Side-chain swaps in an antibody Fv against a HigA family antidote protein

The target is an addiction module antidote protein of the HigA family, from Labilibaculum.

Target sequence: MRQSITKAMKTIDNLTPYIATHLGEVLSDELEANGITQTEFSKTTGINKNLLTEIIEGKQNINGELSIMLEQALGIHAEYWLELQKNYESDRTKIEVTNKAC

Starting Fv, numbered sequentially along each chain: VH: QVQLVQSGAEVKKPGASVKVSCKASGYTFTDDGLNWVRQAPGQGLEWMGWISPGLGFINYAQKVQGRVTMTADTSTSTAYMDLRSLRSDDTAVYYCARALEDDGVLLMDVWGQGTTVTVSS VL: DIVMTQTPLSLSVTPGQPASISCKSSQSLESFDGPTFLYWYLQKPGQPPQLLIYKVSNRFSGVPDRFSGSGSGTDFTLKISRVEAEDVGIYYCMQDLTAPDTFGQGTKVEIK

All structures and binding effects described here come from computation, and none has been measured.

Introduced into the binder, heavy L106->F gives a predicted affinity that is about the same. The leucine, in CDR-H3, lies against T39 and K43 on a target helix, and the larger phenylalanine also reaches target E40. Elsewhere, light D96 gains a salt bridge with target K49, while heavy E101 rests on target T39 but comes near the like charge of target E40. These effects may cancel. The starting design remains the running best.

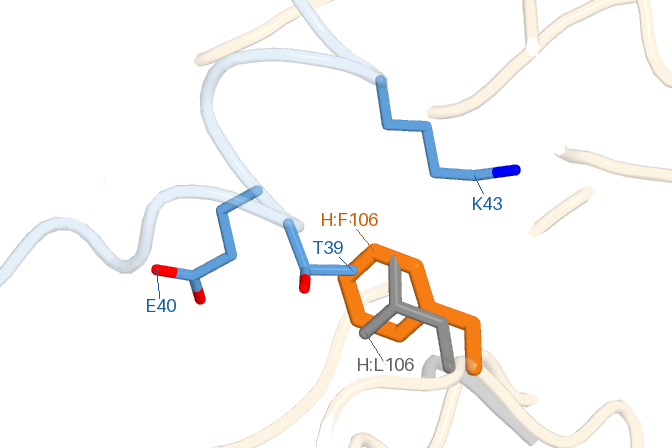
Heavy L106->F beside target T39, E40 and K43, with the old side chain gray, the new one orange and target residues blue. In every panel, a dashed line is a polar contact in that particular model; the description keeps to bonds found in a majority of the models.

Against the running best, heavy L106->F + light T98->Q likely wins on binding. Heavy F106 makes the same contacts as in the previous variant. In CDR-L3, the threonine only leans on N48 in a target loop, whereas the longer glutamine both touches it and forms a hydrogen bond. Light D33 also no longer sits near the like charge of target E57. Since the heavy swap alone is neutral, the glutamine appears to make the difference, at least alongside heavy F106. Both swaps are carried forward.

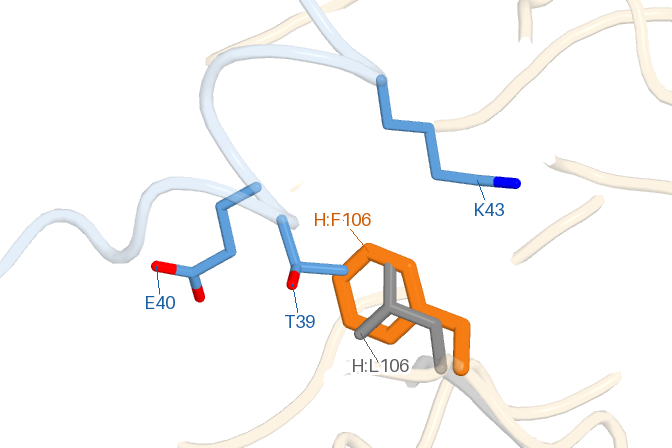
Heavy L106->F in the paired variant, with target T39, E40 and K43.

Heavy F57->P + heavy G104->L is worth a look, because it severely impairs predicted binding. In the running best, heavy F57 in CDR-H2 covers target I36 and T44, and the backbone of heavy G104 in CDR-H3 hydrogen-bonds to target T39. The variant cannot be placed reliably on the target, so its contacts are unknown. Proline removes the aromatic ring and restricts the backbone, while leucine adds bulk where there was no side chain. Either could be responsible, and neither is kept.

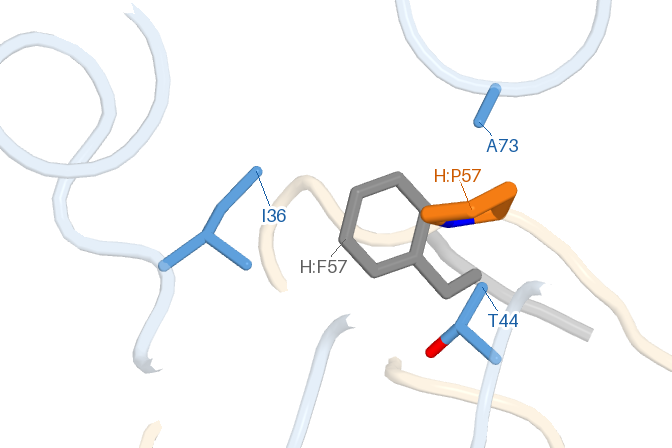
Heavy F57->P with target I36, T44 and A73.

With heavy N59->L + heavy F106->W, the binder is predicted to fall far below the running best. Heavy N59 in CDR-H2 hydrogen-bonds to the backbone of target K43 and touches target T44. Leucine has no amide to make that bond, and tryptophan may be too large for the space heavy F106 fills against the helix. No dependable complex emerges to separate these explanations, and the pair is dropped.

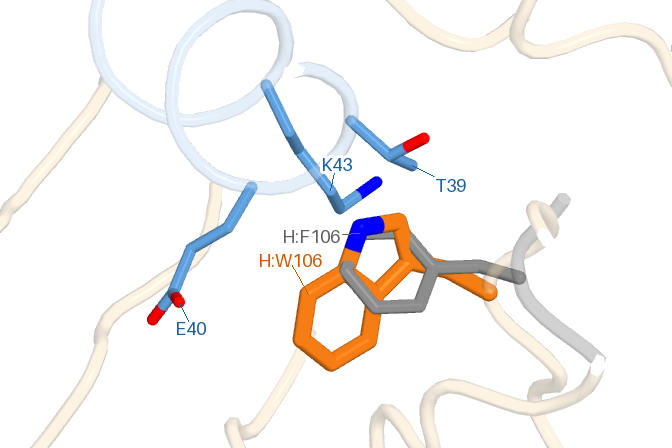
Heavy F106->W with target T39, E40 and K43.

Introducing light Q98->T + light A99->P lowers the computed affinity. The restored threonine hydrogen-bonds to target N48 here, but lacks the glutamine's packing against it. Next door in CDR-L3, proline settles against target K43 and G46, which alanine only grazes. Lost packing or a stiffer loop may outweigh that added contact, though the two swaps cannot be judged separately. The running best stands.

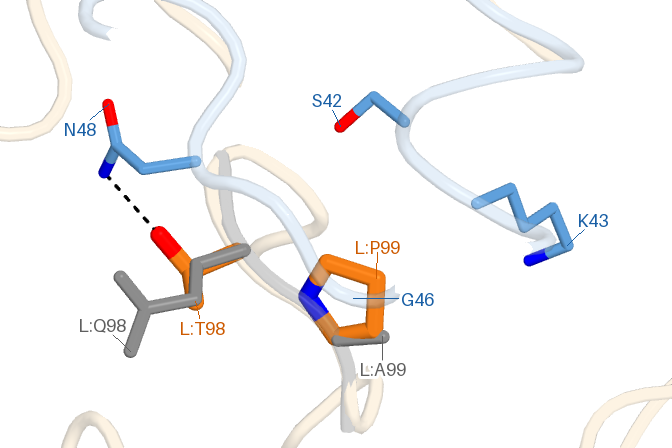
Light Q98->T + light A99->P with target S42, K43, G46 and N48.

Compared with the running best, light D96->R likely loses on binding by a wide margin. This CDR-L3 aspartate holds target K49 through a backbone hydrogen bond and a salt bridge. Arginine would put a long, positive side chain next to that lysine, which plausibly explains why no convincing bound arrangement is found. The aspartate stays.

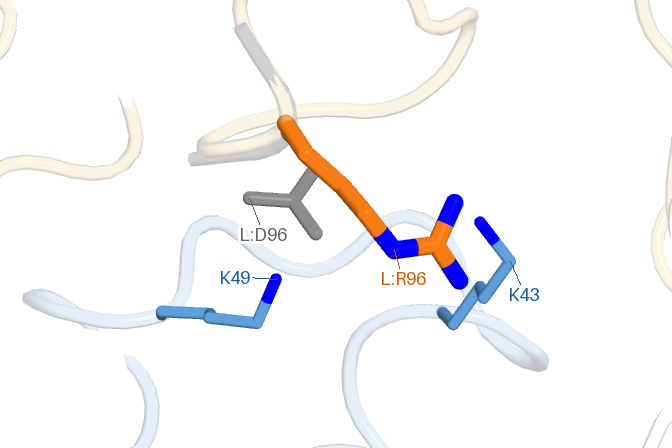
Light D96->R laid onto the earlier design's pose, with target K43 and K49.

Light L97->Q deserves a look, because it hardly moves predicted binding. Leucine and glutamine both lie against target N48, and both keep the main-chain hydrogen bond from CDR-L3 to the backbone of target K49. A backbone bond to target N50 simply passes from light E30 to light F32. The position seems to accept a neutral polar side chain of similar size, but with no gain, leucine is retained.

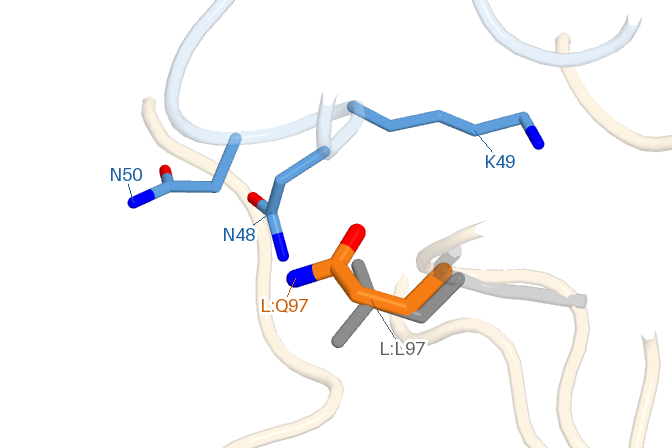
Light L97->Q with target N48, K49 and N50.

With light L97->D, the binder is expected to underperform the running best badly. Its placement is uncertain, so we cannot tell whether the leucine's contacts with target N48 and K49 survive. Polarity alone is an unlikely cause, since glutamine is tolerated. More probably, aspartate is too short to pack well, or its charge is costly to bury beside the paired backbones. The swap is discarded.

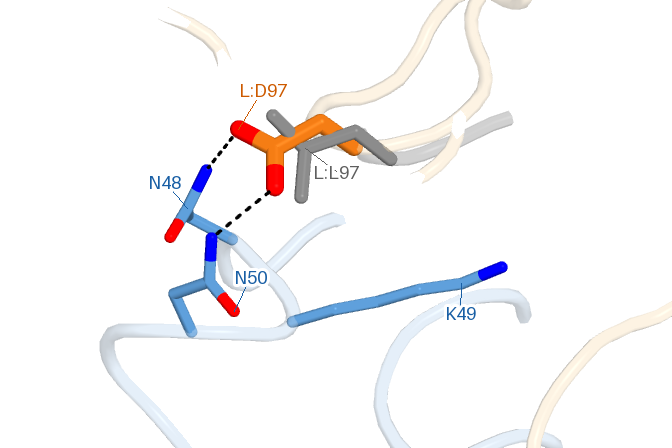
Light L97->D with target N48, K49 and N50.

Placed in the binder, heavy W50->H gives a modelled affinity that is greatly compromised. The CDR-H2 tryptophan spans target E40, K43 and T44, while the smaller histidine reaches only K43. Heavy N35 also loses its hydrogen bond to target K43, and heavy E101 loses its hold on target T39. New contacts, including heavy L55 with target E40 and heavy F57 with target A73, do not compensate. The broad indole probably seats the helix for its neighbors, and it is kept.

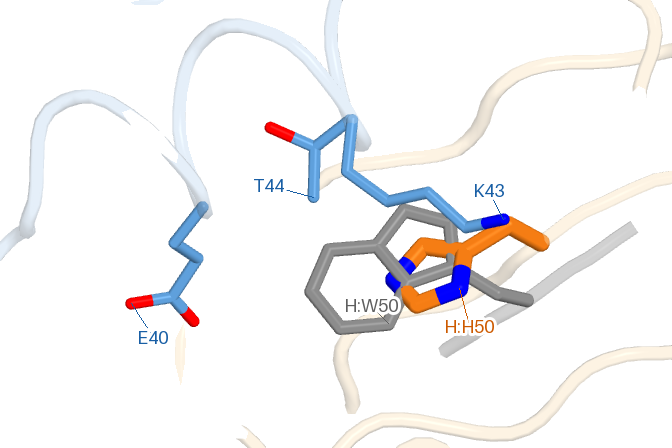
Heavy W50->H with target E40, K43 and T44.

Against the running best, light D101->E likely loses heavily on binding. Both acids form a salt bridge from CDR-L3 to target K43. Nearby, heavy W50 gives up its contact with target E40 and gains a hydrogen bond to the backbone of target K43. The extra methylene may shift the fit around the lysine, but the contacts do not explain so large a loss. Aspartate remains.

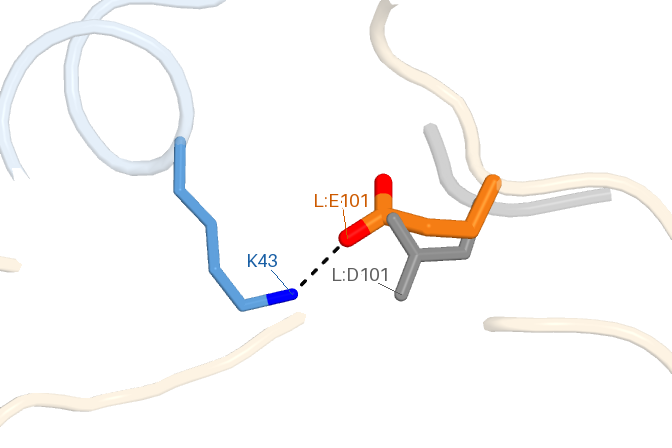
Light D101->E with target K43.

Heavy L55->Q is worth examining, because it leaves computed binding about where it was. The CDR-H2 leucine makes a hydrophobic contact with I36 in a target loop, and glutamine exchanges this for a hydrogen bond to the backbone of target G35. Light F32 also picks up contacts with target N50 and E54. The trade appears even, and the running best is unchanged.

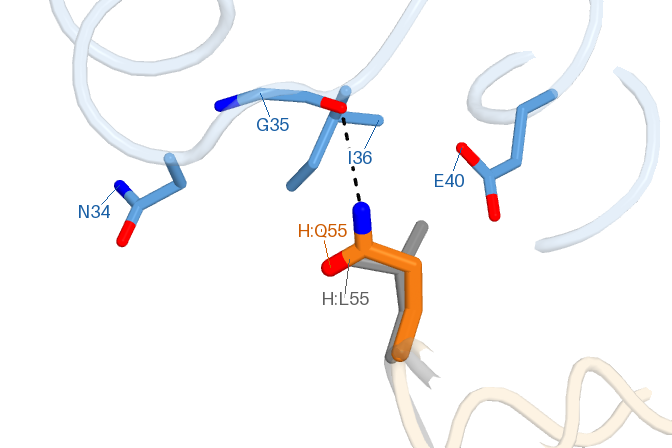
Heavy L55->Q with target N34, G35, I36 and E40.

Carrying light Q98->Y, the binder performs far worse than the running best in the prediction. Glutamine offers target N48 a flexible amide for hydrogen bonding and packing, whereas the tyrosine variant yields no trustworthy complex. Both threonine and glutamine can be accommodated here, so the bulky, rigid ring is a reasonable suspect. Glutamine stays.

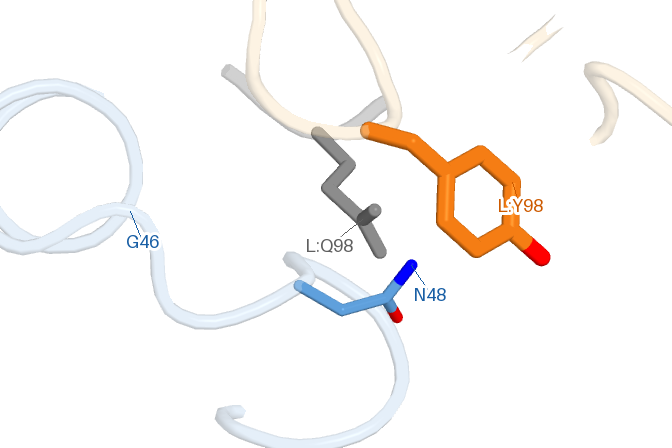
Light Q98->Y with target G46 and N48.

Introduced together, heavy F57->V + light D96->T give a much weaker predicted affinity. Valine may be too short to reach target I36 and T44 as phenylalanine does, and threonine lacks the charge for a salt bridge with target K49. With no reliable bound structure, the loss cannot be assigned to either swap, though it agrees with the earlier hint that the charge of light D96 matters. Both are set aside.

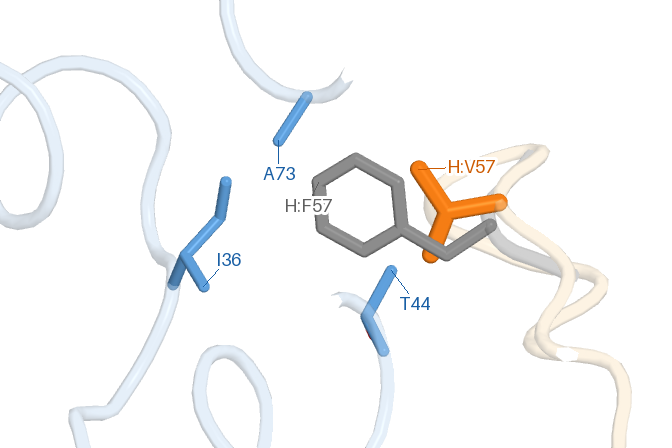
Heavy F57->V with target I36, T44 and A73.

Set against the running best, light F37->Y + light A99->D likely binds far more weakly. Light F37 in CDR-L1 rests on target K49, and light A99 just brushes target K43 and G46. The new hydroxyl might crowd K49, or the new carboxylate might sit poorly near light D101, which already pairs with K43. These remain guesses, because the variant has no well-defined position on the target. Neither swap is kept.

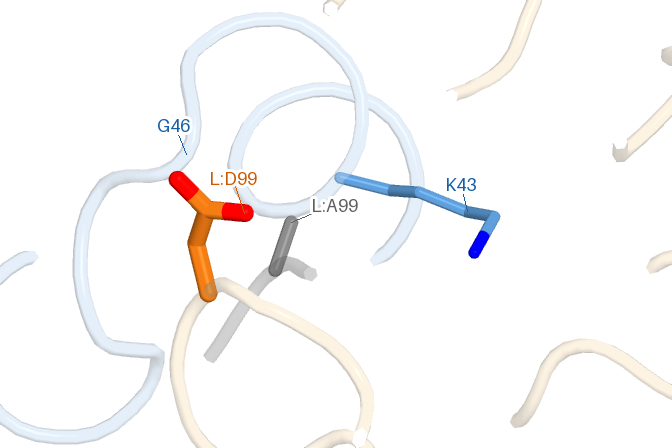
Light A99->D with target K43 and G46.

Heavy L55->K is worth a look, because it improves predicted binding. Lysine gives up the leucine's contact with target I36, hydrogen-bonds to the backbone of target G35, and lies along target E40, with which it forms a salt bridge. Glutamine at this position also bonds to G35 and only ties, so the pairing with E40 is the likely source of the gain. This variant becomes the running best.

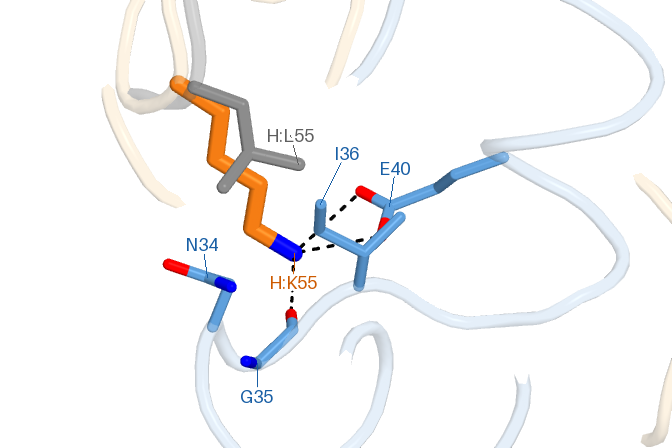
Heavy L55->K with target N34, G35, I36 and E40.

With heavy W50->E + light L97->Y, the binder is predicted to trail the running best by a long way. Glutamate removes the ring lying on target K43 and could bring a negative charge near target E40. Tyrosine may crowd the place where light L97 meets target N48 and K49. No credible complex is obtained. The histidine result makes the loss of tryptophan suspect, but the tyrosine could contribute too, and both swaps are dropped.

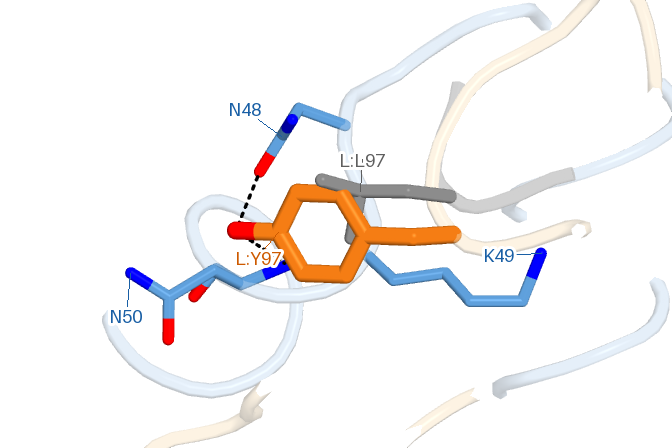
Light L97->Y with target N48, K49 and N50.

Introduced into the binder, heavy F57->L + light F32->H gives an improved computed affinity. Leucine keeps the phenylalanine's contacts with target I36 and T44 and also touches target E40. In CDR-L1, light F32 only skims target N50 and E54, whereas the histidine makes a backbone hydrogen bond to N50. The salt bridge from light D96 to target K49, which comes and goes among these models, is regained. Neither swap is tested alone, so the credit belongs to the pair, and both are carried forward.

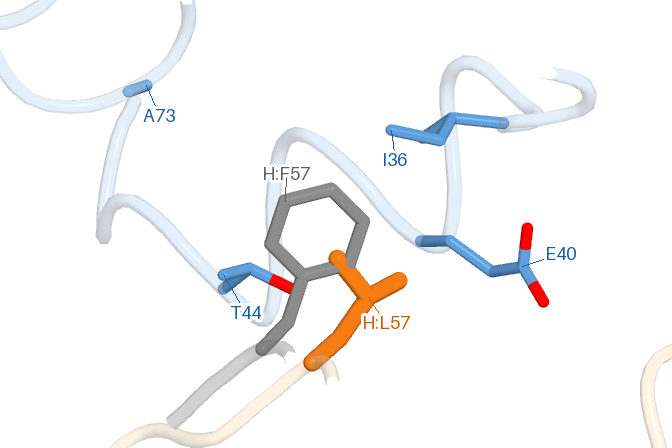
Heavy F57->L with target I36, E40, T44 and A73.

The best design overall combines heavy L55->K + heavy F57->L + heavy L106->F + light F32->H + light T98->Q. It is predicted to bind far better than the start, and its interface is modelled with confidence.

Final sequence: VH: QVQLVQSGAEVKKPGASVKVSCKASGYTFTDDGLNWVRQAPGQGLEWMGWISPGKGLINYAQKVQGRVTMTADTSTSTAYMDLRSLRSDDTAVYYCARALEDDGVFLMDVWGQGTTVTVSS VL: DIVMTQTPLSLSVTPGQPASISCKSSQSLESHDGPTFLYWYLQKPGQPPQLLIYKVSNRFSGVPDRFSGSGSGTDFTLKISRVEAEDVGIYYCMQDLQAPDTFGQGTKVEIK

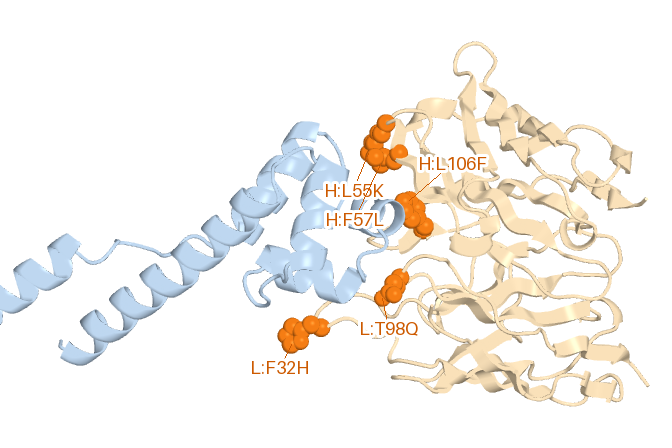
The whole final complex, with the target pale blue, the binder pale orange and the side chains that differ from the start as orange spheres.

The predictions favor a binder that meets target K43 and K49 each with an acid and an aromatic ring. For K43, that means a short aspartate at light 101 and a broad tryptophan at heavy 50, supported by hydrogen bonds from heavy N35 and N59 and by leucine or phenylalanine at heavy 106. For K49, it means light D96 and F37, with a neutral, medium-sized residue at light 97 pairing backbone to backbone. Around this core, they favor lysine at heavy 55 facing target E40, glutamine at light 98 facing target N48, and a sizeable hydrophobic side chain at heavy 57 over target I36 and T44, best seen as leucine together with light H32. Heavy E101 and G104 add hydrogen bonds to target T39.

The predictions argue against shrinking heavy W50, reversing the charge of light D96, lengthening light D101, and placing aspartate at light 97 or tyrosine at light 98. On the weaker evidence of paired swaps, they also discourage proline or valine at heavy 57, leucine at heavy 59 or 104, tryptophan at heavy 106, tyrosine at light 37 or 97, and proline or aspartate at light 99.